Scientist: What catches my eye on this target, a STAS domain-containing protein from Micromonosporaceae, is an aspartate at the start of a helix, with more acid close by. The binder is a nanobody. Here are the two chains, each numbered straight through from its first residue.

Target: MTTATVDVTTSSDGTLVIHPLGRLDAEDTIGLRRTVVRAIRHDRPLRLVLDLTDAVDLDPINLGTLAAACHLGDDHQVAVFLDHRSPALAERLHAAGVPRHRLRHVS

Starting binder: QVQLQESGGGLVQAGGSLKLSCTASGLTLSSYGTGWFRQIARKKREFVASINRNGDYTNYLDSVKGRFIISRDDAKNTLYLQMNSLKPEDTAVYYCAAAKVRFVSSNEDYYSYWGQGTQVTVSS

Folding the sequences together gives this model.
Amino acid sequence: MTTATVDVTTSSDGTLVIHPLGRLDAEDTIGLRRTVVRAIRHDRPLRLVLDLTDAVDLDPINLGTLAAACHLGDDHQVAVFLDHRSPALAERLHAAGVPRHRLRHVS
Amino acid sequence: QVQLQESGGGLVQAGGSLKLSCTASGLTLSSYGTGWFRQIARKKREFVASINRNGDYTNYLDSVKGRFIISRDDAKNTLYLQMNSLKPEDTAVYYCAAAKVRFVSSNEDYYSYWGQGTQVTVSS
Repeated sequence: MTTATVDVTTSSDGTLVIHPLGRLDAEDTIGLRRTVVRAIRHDRPLRLVLDLTDAVDLDPINLGTLAAACHLGDDHQVAVFLDHRSPALAERLHAAGVPRHRLRHVS
Repeated sequence: QVQLQESGGGLVQAGGSLKLSCTASGLTLSSYGTGWFRQIARKKREFVASINRNGDYTNYLDSVKGRFIISRDDAKNTLYLQMNSLKPEDTAVYYCAAAKVRFVSSNEDYYSYWGQGTQVTVSS
């Protein structure tokens, strides 16, 4: 059974990193949305990285939240990037509305 | 009302051990991300360790990794920090903290509930 968590850190250059790990349940999904919205509307880092490299089976609601984050970031001068290791995930994110320039393949 | 109360601090010689406790009332620690921070005199508070709500994801400041162990006893609603191989540079006021959400962070701004602190002094 994969235990889900979200780890939120700030890099030395001020980049905010939101790092979901495992499979998020419904309450985790609500929490992720709140955390992303707070980061963009309140904290307003120059860069927000959504590190998806340890997320398992993101469902369509979470994909929608991540796509909405990109658009909200544009409105609030926050550069949002989504880091992934899965071309299949990247295509699902793009289909959900994430611009390709926000999708970063990491090894 | 939510209260976090630390205990277990004190004076110890270098190389010694201490175990800090943080008992919560008004809040169930296993529903939140929780952690320990410390403040060295005249410096900003720094992250020490965190543990997620399920207890199976922990994170540590690099300089304490391998020496400090965060844990939680859900039946007692108490967070612990076992501090081994203590060094004079570990001298600080130690604070326990709980986030308002299910998530953990090394960023103190994500924690809404804080204890009053307990002094740890490590003599050489």

How do they meet?

Colleague: That aspartate is the target's D28. In the starting model, binder R53 in CDR2 and R102 in CDR3 both form salt bridges with it, and R102 also reaches the target's D25 and E27. The rest of CDR2 lies over the target's first strand around T5 and D7, while CDR3 runs along V6 and V8 towards R38 on a helix. Everything here, structures and outcomes alike, is computed by a structure prediction model, and no experiment has confirmed any of it.

Scientist: Start with F103 in CDR3, which rests against the target's V6, G31 and L32. I'd like to know whether F103->Y improves the binder's affinity for the target.

Colleague: No, predicted affinity drops, so the starting design stays the best. The model doesn't place Y103 with confidence. Tyrosine adds a polar hydroxyl to the ring, which may suit this largely nonpolar spot less well.

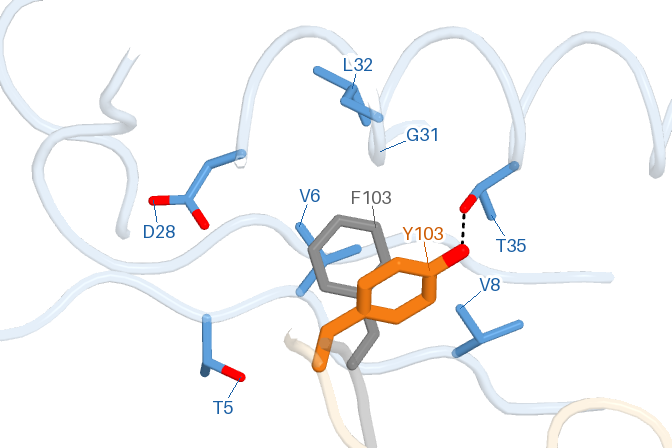
F103->Y near the target's V6, G31, L32 and T35, with the old side chain in gray, the new one in orange and the target's residues in blue. In every panel, a dashed line is a polar contact in that particular model; the text goes by what most predictions agree on, which may be fewer bonds.

Scientist: Next is N52 in CDR2, which sits against the target's T5. How does N52->H affect the favourability of binding?

Colleague: It goes down, by prediction, and the starting design is still the one to build on. H52 has no reliable placement. Histidine's ring is bulkier than asparagine's side chain, so it may fit less easily beside T5.

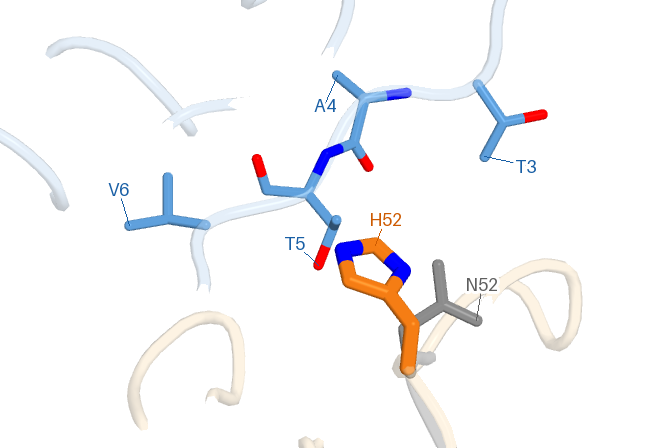
N52->H laid onto the earlier design's pose, near the target's T3, A4, T5 and V6.

Scientist: Now V104 in CDR3. Its backbone hydrogen-bonds to the backbone of the target's V6 and V8, and its side chain lies on D7. Is the V104->Y variant's binding stronger or weaker?

Colleague: Weaker, in the prediction, so the starting design is kept. The new tyrosine can't be located with any certainty. A likely reason is size: a large ring replaces a compact side chain right where the two backbones pair.

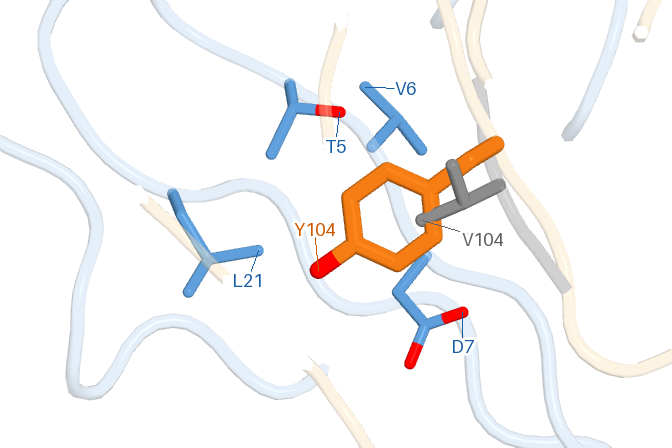
V104->Y near the target's T5, V6, D7 and L21.

Scientist: S105, the next residue along, hydrogen-bonds through its side chain to the backbone of the target's V8 and rests on that residue. What would you expect if S105->K were applied?

Colleague: Expect weaker binding, according to the model; the starting design remains the best. K105 isn't confidently positioned. Lysine is long and charged where serine is small and neutral, which probably costs the close contact with V8.

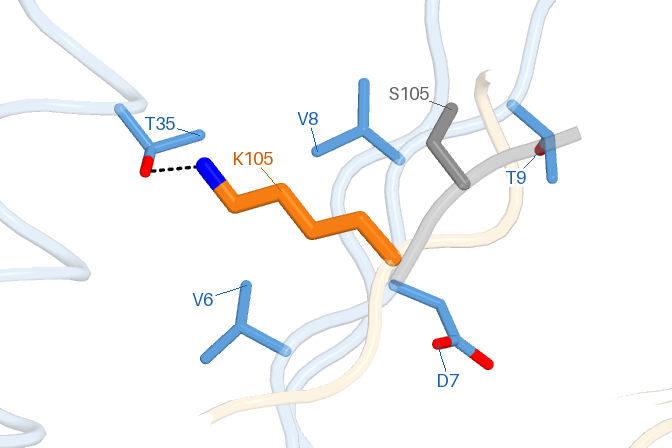
S105->K near the target's V6, D7, V8, T9 and T35.

Scientist: Try the same serine with its neighbour: S105->D/S106->L. S106 only grazes the target's V8 and T9. Does the pair improve affinity?

Colleague: No, predicted affinity drops, and the starting design carries on. Neither new side chain is placed dependably. Putting a charge at 105 may again be unhelpful, but the two swaps came together, so the loss can't be assigned to either.

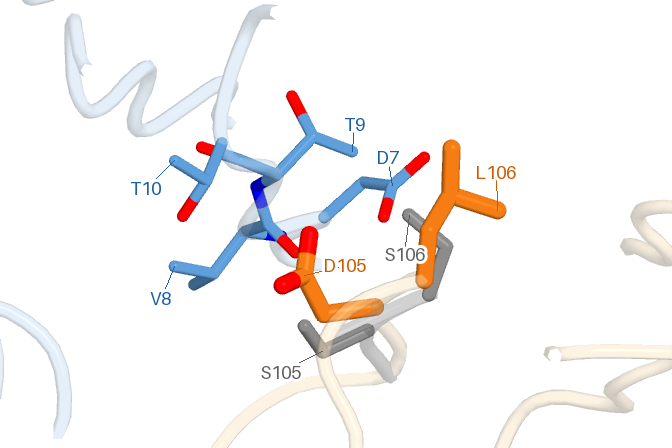
S105->D/S106->L laid onto the earlier design's pose, near the target's D7, V8, T9 and T10.

Scientist: Back to the acidic patch, with N54->S/R102->E. N54 in CDR2 lightly touches the target's T3 and A4, and R102 holds the salt bridges to D25, E27 and D28. What happens to the favourability of binding?

Colleague: It goes down in the prediction, leaving the starting design in front. The model is unsure of both new side chains. Glutamate facing three acids should be repelled where arginine was attracted, though no separate test shows how much N54->S adds.

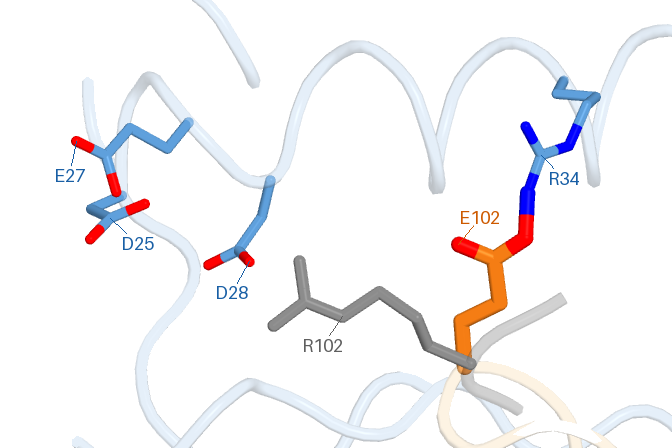
R102->E near the target's D25, E27, D28 and R34.

Scientist: Two CDR3 positions return as F103->T/S106->T. F103 still lies against V6, G31 and L32, and S106 still just brushes V8 and T9. Stronger or weaker?

Colleague: Stronger, by prediction, and this becomes the best design so far. T103 keeps its contact with the target's V6 and gains a hydrogen bond to T35, while the backbone of T106 now pairs with that of V8. The binder's N52 also picks up a hydrogen bond to T5. Small, polar threonines seem to suit this edge, but the pair shares the credit.

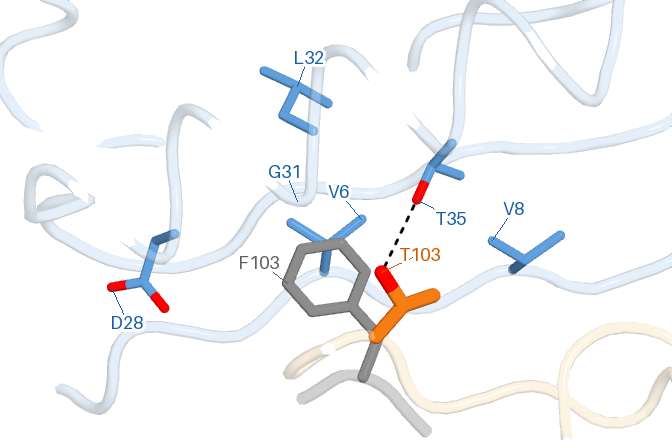
F103->T near the target's V6, V8, G31, L32 and T35.

Scientist: On that design, take Y57->I/V101->F. Y57 in CDR2 lies over the target's T5, D7 and L21 and hydrogen-bonds to D7, whereas V101 in CDR3 hardly meets R34. What would you expect?

Colleague: Expect much weaker binding, the model says, so the double-threonine design stands. Neither replacement has a trustworthy position. Isoleucine can't offer the side-chain hydrogen bond that tyrosine gives D7, which may be part of the loss; the share due to V101->F is unknown.

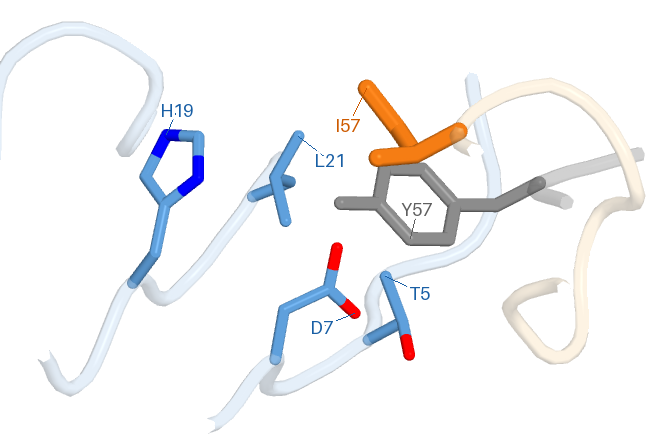
Y57->I near the target's T5, D7, H19 and L21.

Scientist: D56, also in CDR2, touches the target's T3 and hydrogen-bonds to it. Would D56->Q improve affinity?

Colleague: No, predicted affinity drops a long way, and the best design so far is unchanged. Q56 isn't pinned down by the model. Glutamine can still hydrogen-bond, but it is longer and has no charge, and either difference could matter here.

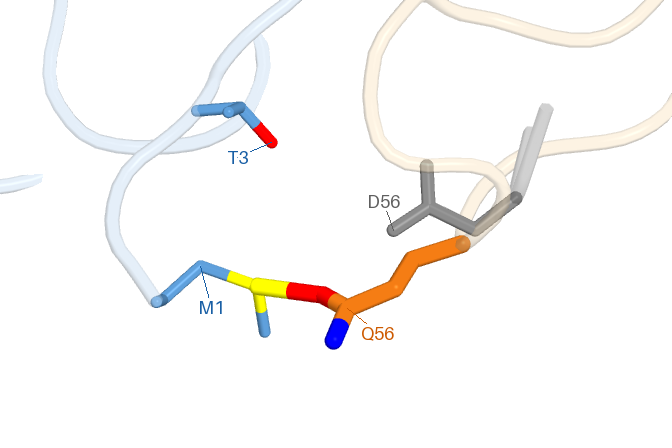
D56->Q near the target's M1 and T3.

Scientist: V104->Y again, now with T103 and T106 on either side of the swap. V104 still pairs with V6 and V8 through its backbone and lies on D7. How is favourability affected?

Colleague: It goes down sharply in the prediction, so valine stays. Y104 again lacks a confident placement. The new surroundings don't rescue it, which fits the idea that this spot has little room for a large ring.

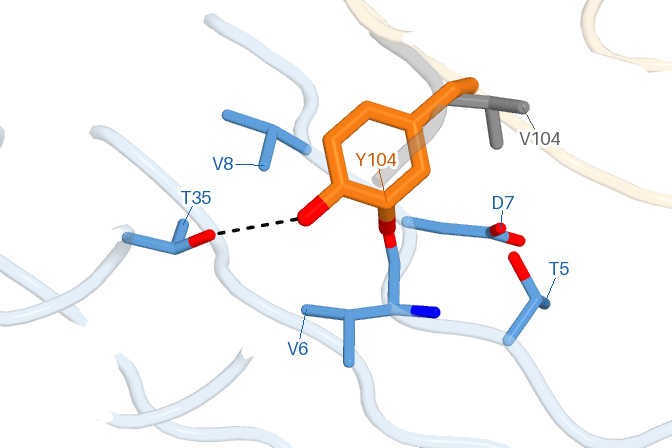
V104->Y in the newer design, near the target's T5, V6, D7, V8 and T35.

Scientist: What about Y57->W, given that Y57 covers T5, D7 and L21 and hydrogen-bonds to D7? Stronger or weaker?

Colleague: Much weaker, by prediction; the double-threonine design is retained. The model can't settle W57. Tryptophan keeps the aromatic character but is larger and lacks tyrosine's hydroxyl, so an aromatic ring alone doesn't seem to be enough.

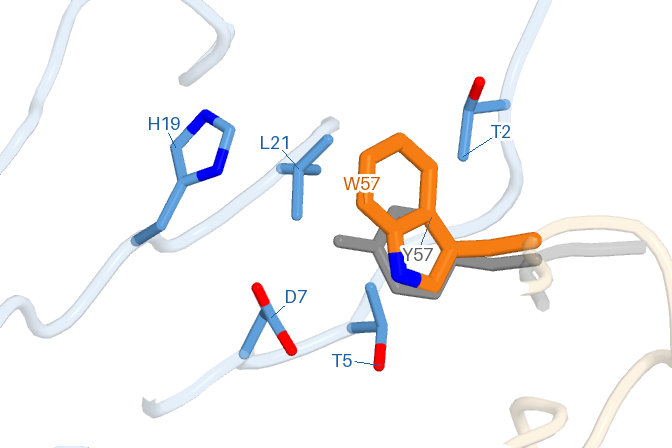
Y57->W near the target's T2, T5, D7, H19 and L21.

Scientist: Return to D56 and its hydrogen bond with T3. What would you expect from D56->T?

Colleague: Expect weaker binding, as modelled, and no change to the best design so far. T56 is left without a clear position. Threonine is polar but shorter than aspartate and uncharged, so simply being able to hydrogen-bond may not replace the acid.

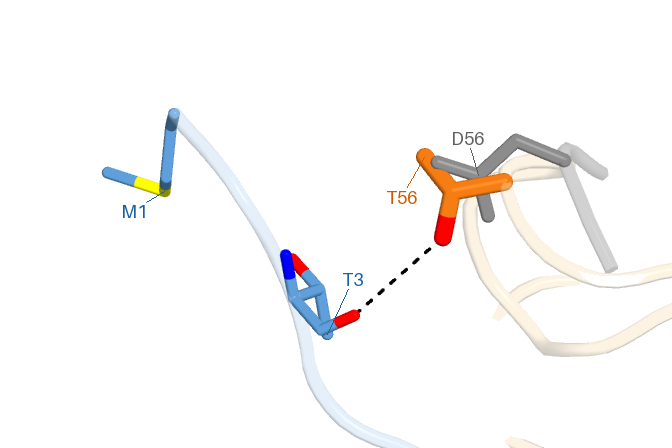
D56->T near the target's M1 and T3.

Scientist: Combine Y57->W/N59->F. Y57 has the contacts we've discussed, and N59, also in CDR2, only skims the target's D7 and T9. Does affinity improve?

Colleague: No, predicted affinity drops heavily, and the same design goes forward. Neither ring is placed with confidence. Y57->W alone was already much weaker in the model, so this tells us little about N59->F itself.

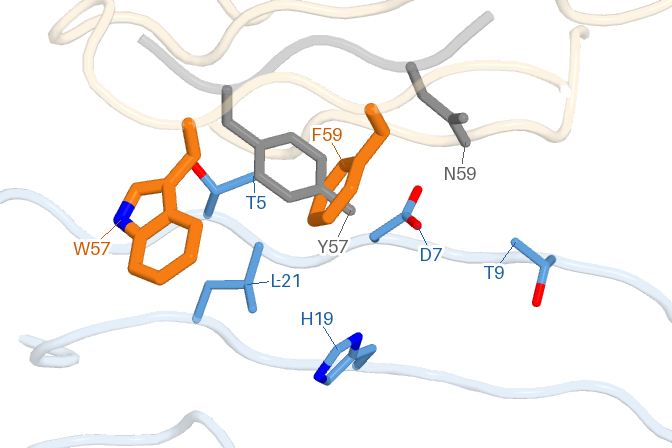
Y57->W/N59->F near the target's T5, D7, T9, H19 and L21.

Scientist: V101 by itself, then, where it scarcely contacts the target's R34. How does V101->D change favourability?

Colleague: It goes up by a large margin, in the prediction, making this the best design so far. D101 forms a salt bridge with R34, and opposite charges are the likely reason. T106 also settles against T9, while T103 loses its contact with V6.

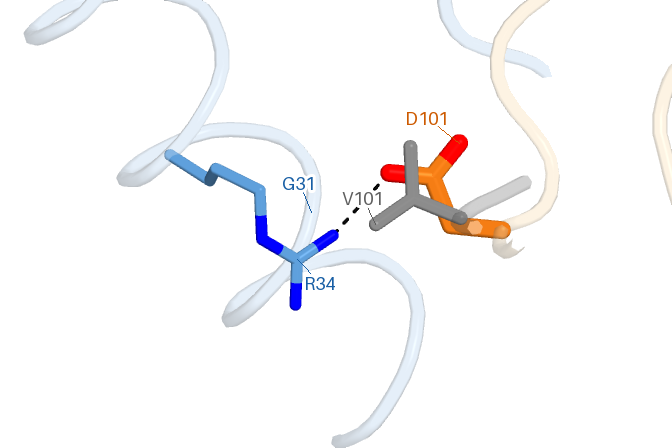
V101->D near the target's G31 and R34.

Scientist: At the far end of CDR3, Y110 rests on the target's V8 and R38 and hydrogen-bonds to D43. Is Y110->V stronger or weaker?

Colleague: Weaker, by prediction, so the D101 design keeps its place. V110 has only a light touch on R38, and the backbone hydrogen bond from the binder's D109 to R38 disappears. Valine is smaller and has no hydroxyl, which probably explains the lost contacts.

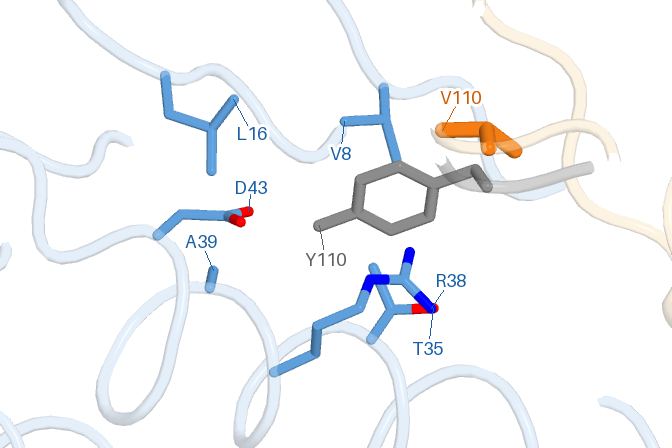
Y110->V near the target's V8, T35, R38 and D43.

Scientist: D109 itself hydrogen-bonds to R38 through its backbone. What would you expect if D109->Q were applied?

Colleague: Expect stronger binding, the model suggests, and this is now the best design so far. Q109 makes the same backbone hydrogen bond to R38, so the contacts don't explain the gain.

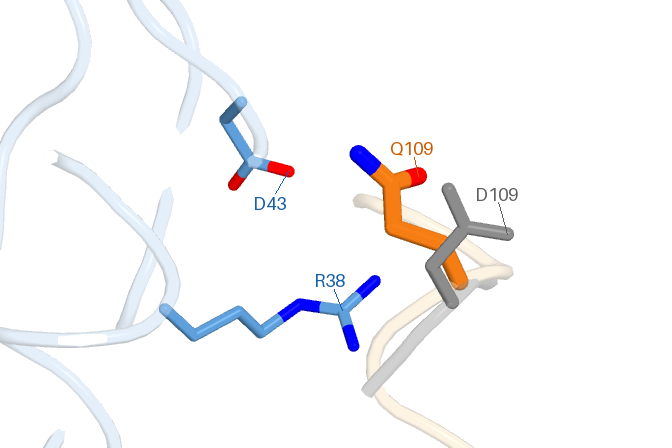
D109->Q near the target's R38 and D43.

Scientist: Now R102->K/Y110->E. R102 bridges D25 and D28 and lies along E27 and D28; Y110 covers V8 and R38 and hydrogen-bonds to D43. Is that better for affinity?

Colleague: No, predicted affinity drops a great deal, and the D109->Q design is kept. K102 still bridges D25, E27 and D28, and E110 gains a salt bridge with R38. But the contacts with V8 and D43 go, as does Q109's backbone hydrogen bond. Losing the tyrosine may outweigh the new charge pair, though the two swaps aren't separated.

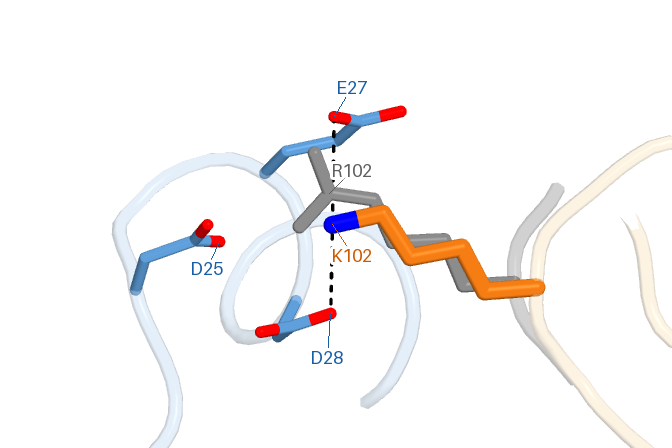
R102->K near the target's D25, E27 and D28.

Scientist: So which design finishes on top?

Colleague: The one carrying V101->D, F103->T, S106->T and D109->Q, predicted to bind far better than the start.

Final binder: QVQLQESGGGLVQAGGSLKLSCTASGLTLSSYGTGWFRQIARKKREFVASINRNGDYTNYLDSVKGRFIISRDDAKNTLYLQMNSLKPEDTAVYYCAAAKDRTVSTNEQYYSYWGQGTQVTVSS

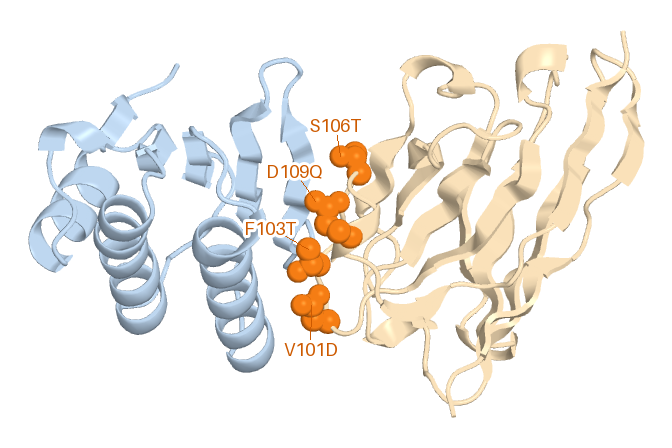
The whole final complex, with the target in pale blue, the binder in pale orange and the side chains that differ from the start as orange spheres.

Scientist: What does this target want from a binder, then?

Colleague: The predictions favor matching its charges. They favor a basic residue at 102 facing D25, E27 and D28, and an acid at 101 facing R34. Glutamate at 102 did poorly, though only alongside another swap.

In CDR2, they favor N52 against T5, D56 at T3, and Y57 over T5, D7 and L21. Neither neutral stand-in for D56 holds up, and neither does tryptophan for Y57.

Along the strand, they favor compact side chains: valine at 104, where tyrosine fails twice, and serine at 105, with charge there best avoided. Threonines at 103 and 106 look good as a pair. At 110, they favor a tyrosine that reaches V8, R38 and D43. Glutamine at 109 helps too, for reasons the contacts leave open.